Side-chain replacements in a minibinder against a BLUF domain-containing protein

The binder covers a surface of a BLUF domain-containing protein from Planctomycetia where a helix, bearing aromatic and charged side chains, lies beside a short strand and the loop leading into it.

Target sequence: MYQRILYTSRATNQISLRNVYDIIHTAHSHNNTLGITGALLFMDGYFIQMLEGLPIAVQTRFARIQRDRRHYDINVRIDEQTTSLAFPLEFMALRAGAEIDPDVLREHRYEPGLPADRYDGEQIKSFMMSCFAEPVLA

Starting binder, 85 residues: SKIRINRLVKQFFKLLEKVKGKMKKESVRQLREYLNKLKSGERESLMKAMHVLWSVIEEVDDPSVHPTFQKMHRILEKLEKIVNS

Backbone model:
Amino acid sequence: MYQRILYTSRATNQISLRNVYDIIHTAHSHNNTLGITGALLFMDGYFIQMLEGLPIAVQTRFARIQRDRRHYDINVRIDEQTTSLAFPLEFMALRAGAEIDPDVLREHRYEPGLPADRYDGEQIKSFMMSCFAEPVLA
Amino acid sequence: SKIRINRLVKQFFKLLEKVKGKMKKESVRQLREYLNKLKSGERESLMKAMHVLWSVIEEVDDPSVHPTFQKMHRILEKLEKIVNS
Repeated sequence: MYQRILYTSRATNQISLRNVYDIIHTAHSHNNTLGITGALLFMDGYFIQMLEGLPIAVQTRFARIQRDRRHYDINVRIDEQTTSLAFPLEFMALRAGAEIDPDVLREHRYEPGLPADRYDGEQIKSFMMSCFAEPVLA
Repeated sequence: SKIRINRLVKQFFKLLEKVKGKMKKESVRQLREYLNKLKSGERESLMKAMHVLWSVIEEVDDPSVHPTFQKMHRILEKLEKIVNS
């Protein structure tokens, strides 16, 4: 039995690629230690992150994320128990900037920030999983 | 599998050659060392390679190489999936 948290947040101004990779460096290290897996999108000044693992580990990590001054307006979009992991093999996968396939953006009718009045949690989870999917033909 | 690891490391080294002039020589040496150790079966060397690359990306503020660094990181993520599977 795992807990899954998916949240969106707004990055503070002046977040650079360097800052995103510093976030990943810290997140990946903590997640490895705690047995947490997940993924992070950085798009249009917003973070979209999924964390999966044992409830105590996920809650501990998320409390630290909520105190990180590099983002604000944290909005939990999924908080659920699950028996299967969306990102079972990665401590923190990353896609940032123009790495996302334009077809995925179009298929999911992506809007910056994934506004809560336009997207429910399952739509965001589906969007994230598509962003990290391998191409059908390489 | 060993074949997939070797192919991905080869792709990584090809990208490394494109950006090595923007990096410290020691970082280039470390990435080569750790990924060659990964090919030889040293799984923990992947984490060390990731740390070196993250440090390089944090240090190098040149937008012209950012897409190549991101491709290099994506290769390390594919390697992580293989190692953890």

The binder's third helix lies along the target helix, with binder W54 against target Y21, I24, H25 and H28. Its fourth helix runs from target L17 and E99, across the strand at A93 to R95, to the loop at L89 and E90.

All structures and binding changes here come from computation, and none has been checked by experiment. Each variant is made from and compared with the baseline, the best design so far. Replacements always refer to the binder.

K81R, in the fourth helix, is predicted to be beneficial. The lysine rests against target L89 and E90. Arginine keeps those contacts and adds salt bridges to target E90 and E134, which probably outweigh its proximity to the positive target R95. Elsewhere, binder E80 gains a hydrogen bond to the backbone of target F91, while binder Q70 loses its bond to target E99. K81R is carried forward.

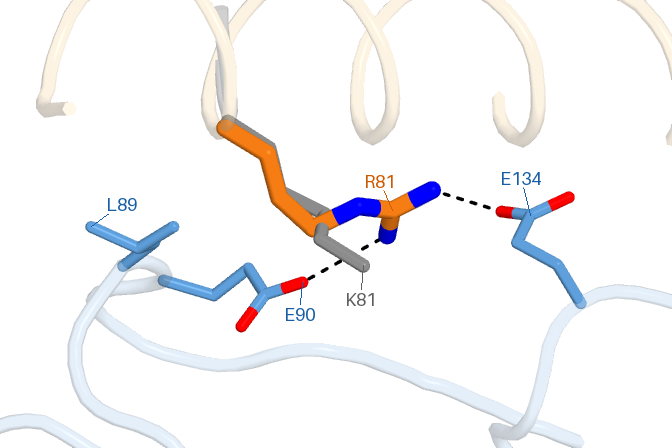
K81R, with the old side chain in gray, the new one in orange and target L89, E90 and E134 in blue. The close-ups each come from a single predicted structure, whose polar contacts are dashed; the text goes by what most predictions agree on, which may be fewer bonds.

R74K scores far below the baseline. In the fourth helix, binder R74 lies against target R95 despite their like charges, and with lysine no reliable complex is modelled. Since the charge is unchanged, the arginine's reach or its flat guanidinium group may be what matters.

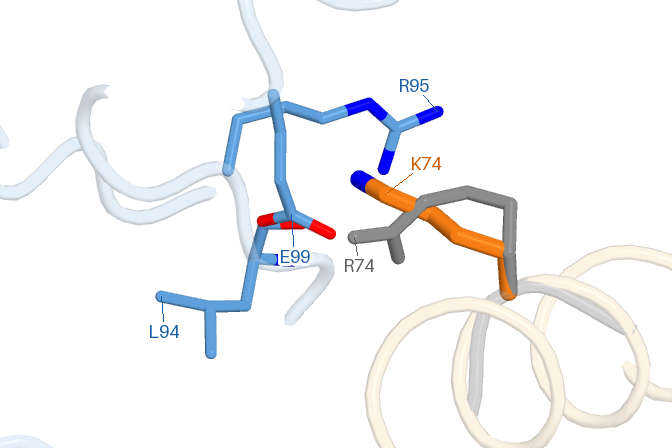
R74K laid onto the baseline pose, with target L94, R95 and E99.

Q70R, a turn earlier, is expected to give a much weaker binder. Both side chains touch target E99, but the arginine forms no salt bridge with it. Binder E58 loses its hydrogen bond to target H25, and binder D61 gains contact with target R18. These small changes do not explain so large a drop.

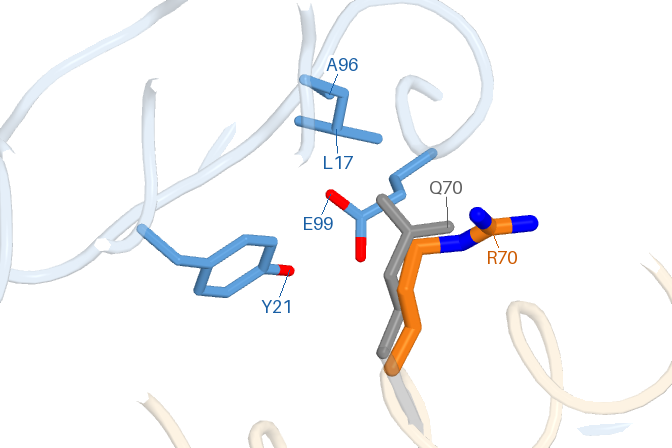
Q70R with target L17, Y21, A96 and E99.

H73I is predicted to be strongly deleterious. This fourth-helix histidine sits against target Y21 and L94, linking the target's helix and strand, and hydrogen-bonds to the tyrosine. The isoleucine variant cannot be placed with confidence, perhaps because a branched hydrocarbon offers neither the flat ring nor the polar nitrogens.

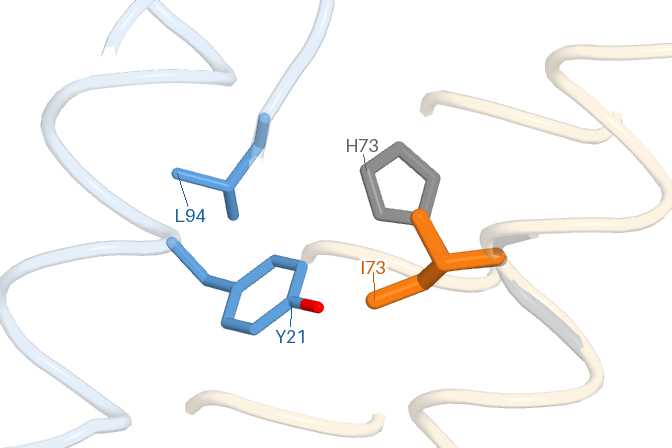
H73I laid onto the baseline pose, with target Y21 and L94.

With R74Y, the design scores far below the baseline. Tyrosine keeps the contact with target R95 and reaches target P135, but binder H73 loses its hydrogen bond to target Y21, and the third helix gives up some packing on target Y21 and H25. A flat, uncharged side chain appears to be no substitute for arginine, even though it removes a like-charge pairing.

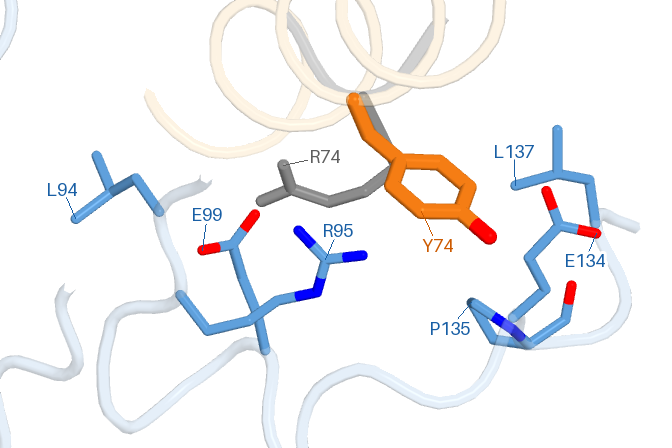
R74Y with target L94, R95, E99, E134, P135 and L137.

W54F, in the third helix, is expected to make a stronger binder. Phenylalanine meets target Y21, I24, H25 and H28, just as tryptophan does. Nearby, binder H51 gains a hydrogen bond to target H28 and contact with target S29, suggesting that the smaller ring lets the helices settle together more snugly. The baseline now carries K81R and W54F.

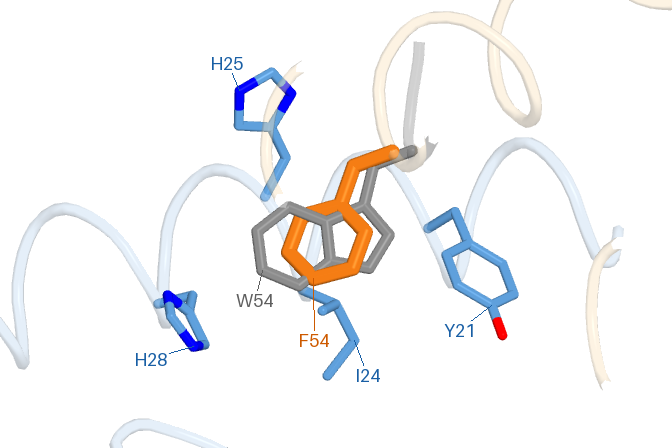
W54F with target Y21, I24, H25 and H28.

N84D is predicted to be highly deleterious. At the end of the fourth helix, the asparagine touches target L89 and hydrogen-bonds to its backbone. Aspartate leaves no dependable model of the complex. It has nearly the same shape, so the likely causes are the loss of the amide's donor group and a new negative charge near the loop carrying target E90.

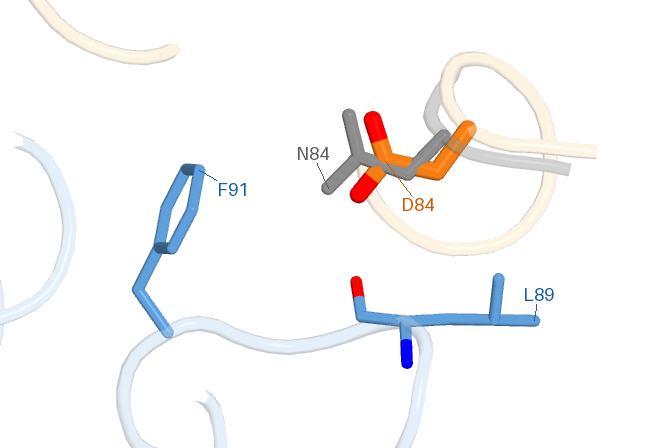
N84D laid onto the baseline pose, with target L89 and F91.

The R81A variant scores far below the baseline, and its position on the target is uncertain. Alanine cannot reproduce the arginine's salt bridges to target E90 and E134, and offers little to pack against target L89. Together with K81R, this suggests that these acidic residues favor a long, positive partner.

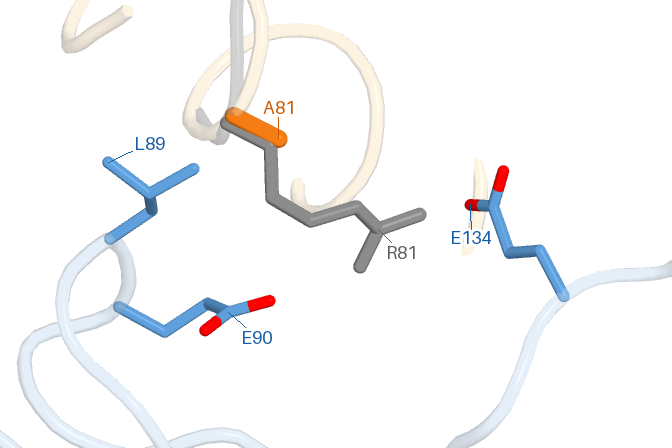
R81A laid onto the baseline pose, with target L89, E90 and E134.

A much weaker binder is expected from E80R. The fourth-helix glutamate touches target E90 and hydrogen-bonds to target H28 and the backbone of target F91. Arginine lies against target H25 instead, the binder shifts, and binder M47, M50 and H51 lose contacts with target H28 or N32. Exchanging an acceptor for a bulky donor plausibly removes an anchor for the whole arrangement.

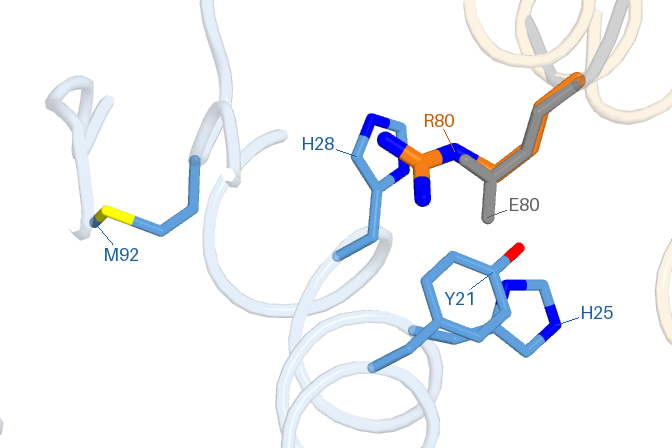
E80R, with the old binder laid onto the new pose, beside target Y21, H25, H28 and M92.

E58K, in the third helix, is predicted to be neutral. Lysine turns a like-charge pairing with target D22 into a salt bridge, while keeping the hydrogen bond to target H25 and the backbone hydrogen bond to target R18. Elsewhere, binder R74 loses its packing on target R95. The new salt bridge may do little more than repay the cost of shedding water, and the replacement is not kept.

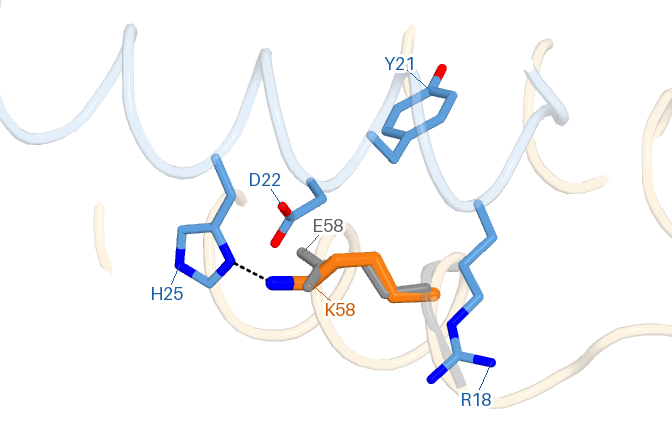
E58K with target R18, Y21, D22 and H25.

F54T scores far below the baseline. The phenyl ring spans target Y21, I24, H25 and H28, whereas the threonine variant has no convincing bound arrangement. Threonine is probably too small to cover this patch, and its branched side chain is also less suited to a helix.

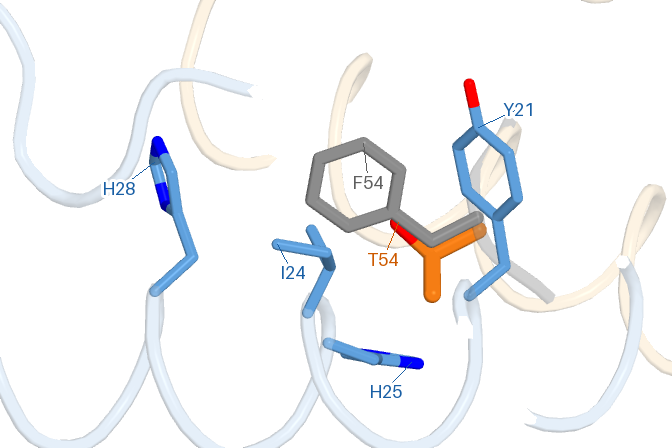
F54T laid onto the baseline pose, with target Y21, I24, H25 and H28.

For E77W, the prediction is strongly deleterious. From the middle of the fourth helix, glutamate engages the target strand, touching A93, hydrogen-bonding to the backbone of L94 and forming a salt bridge with R95. No trustworthy complex emerges with tryptophan, which lacks the carboxylate and may be too bulky to fit against the strand.

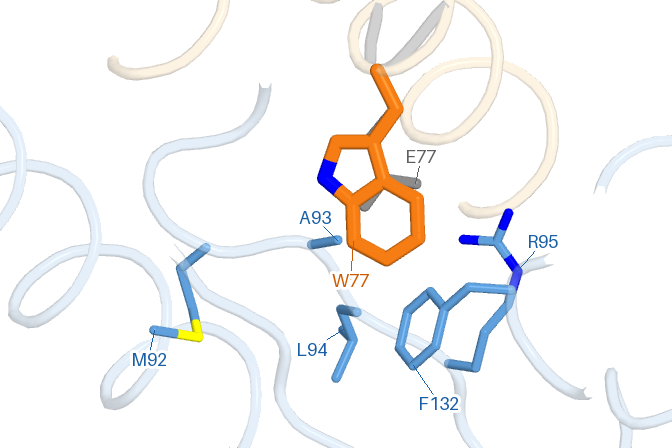
E77W laid onto the baseline pose, with target M92, A93, L94, R95 and F132.

E80S is expected to be a weaker binder. Serine only grazes target L89, giving up the glutamate's hydrogen bonds to target H28 and F91. Binder M50 also comes away from target H28, and binder N84 loses its packing on target L89. Serine seems too short to connect the target's helix and loop, though it is less disruptive than arginine.

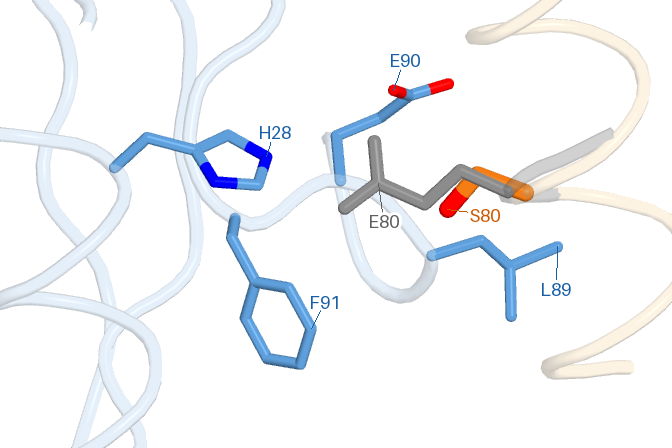
E80S with target H28, L89, E90 and F91.

R74D scores far below the baseline. In this baseline, binder R74 not only lies against target R95 but also hydrogen-bonds to the backbone of target L94 and forms a salt bridge with target E99. Aspartate might look like a partner for target R95, yet the variant cannot be reliably positioned. With the lysine and tyrosine results, this points to a need for arginine's combination of length, charge and donor groups.

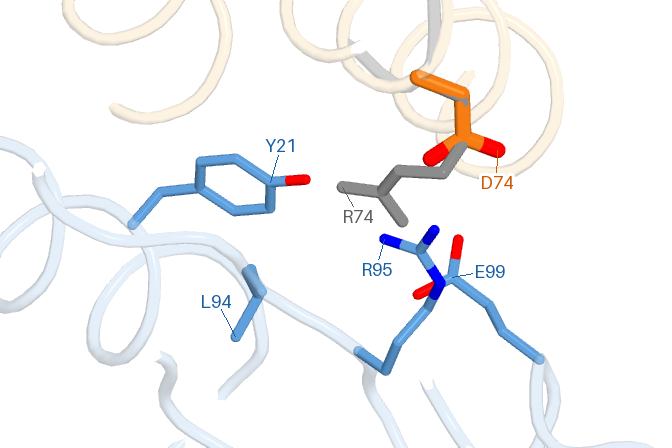
R74D laid onto the baseline pose, with target Y21, L94, R95 and E99.

K78Y scores about level with the baseline and is not carried forward. The fourth-helix lysine touches target E134, and tyrosine keeps that contact while adding a hydrogen bond. That glutamate lies in a loop near the end of the target chain, where an extra bond may be worth little.

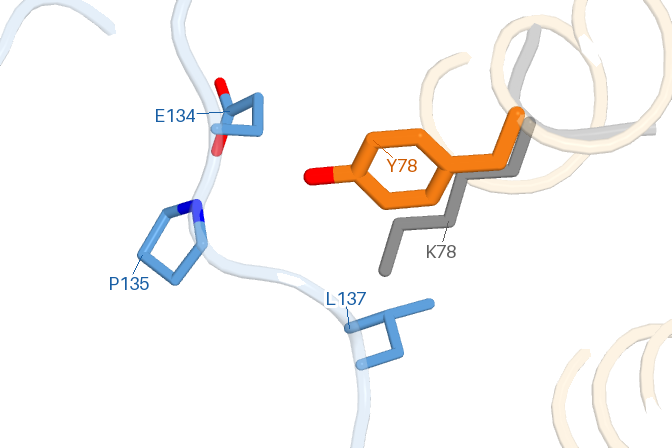
K78Y with target E134, P135 and L137.

E77Q is predicted to be deleterious. Glutamine retains the hydrogen bond to the backbone of target L94 but loses the salt bridge to target R95 and the contact with target A93. Binder R74 also loses its own bond to target L94. Since the size hardly changes, the negative charge appears to matter, while the similar shape may explain why the penalty is milder than with tryptophan.

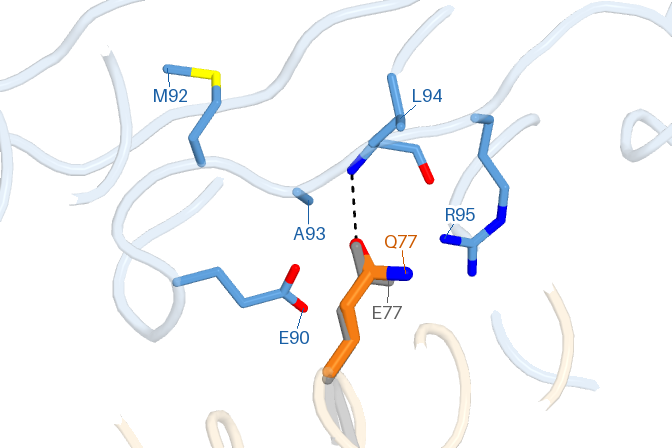
E77Q with target E90, M92, A93, L94 and R95.

The F54N variant is expected to be a far weaker binder. A small polar amide replaces the ring that lies on target Y21, I24, H25 and H28, and the model gives no dependable placement. As with threonine, the loss of a broad nonpolar face is the likely cause.

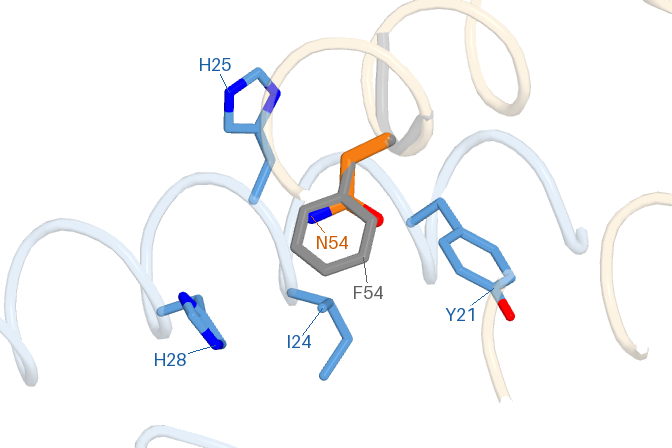
F54N laid onto the baseline pose, with target Y21, I24, H25 and H28.

M47S, in the third helix, is predicted to be neutral. Methionine touches target H28, N32 and F91, whereas serine hydrogen-bonds to target N32. Binder R74 also loses its packing on target R95. The new bond may offset the lost packing, or this edge of the interface may contribute little. The baseline keeps methionine.

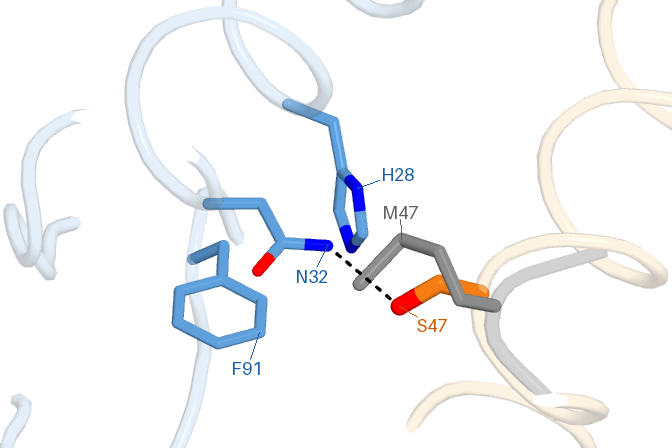
M47S with target H28, N32 and F91.

The best design overall carries K81R and W54F. It scores far above the starting binder, and its interface is modelled with confidence.

Final sequence: SKIRINRLVKQFFKLLEKVKGKMKKESVRQLREYLNKLKSGERESLMKAMHVLFSVIEEVDDPSVHPTFQKMHRILEKLERIVNS

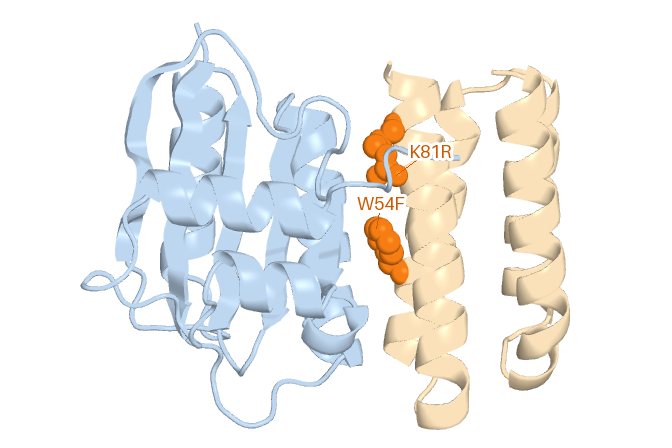
The whole final complex, with the target in pale blue, the binder in pale orange and the side chains from W54F and K81R as orange spheres.

Against the target helix, the predictions favor an aromatic ring at binder position 54 to cover target Y21, I24, H25 and H28, with phenylalanine preferred to tryptophan. Along the strand, they favor binder H73 between target Y21 and L94, binder R74 reaching target E99 and the L94 backbone, and the negative charge of binder E77 facing target R95. At the loop, they favor a long acceptor, binder E80, for target H28 and F91; an arginine, binder R81, for target E90 and E134; and an amide, binder N84, for the backbone of target L89.

Binder positions 47, 58 and 78 each tolerate the replacement tried, but a new hydrogen bond or salt bridge there brings no predicted gain. The predictions argue against small polar side chains at binder position 54, arginine at 70 or 80, isoleucine at 73, truncation at 80 or 81, a bulky or uncharged residue at 77, and aspartate at 84. At binder position 74, they favor keeping arginine even over the closely related lysine.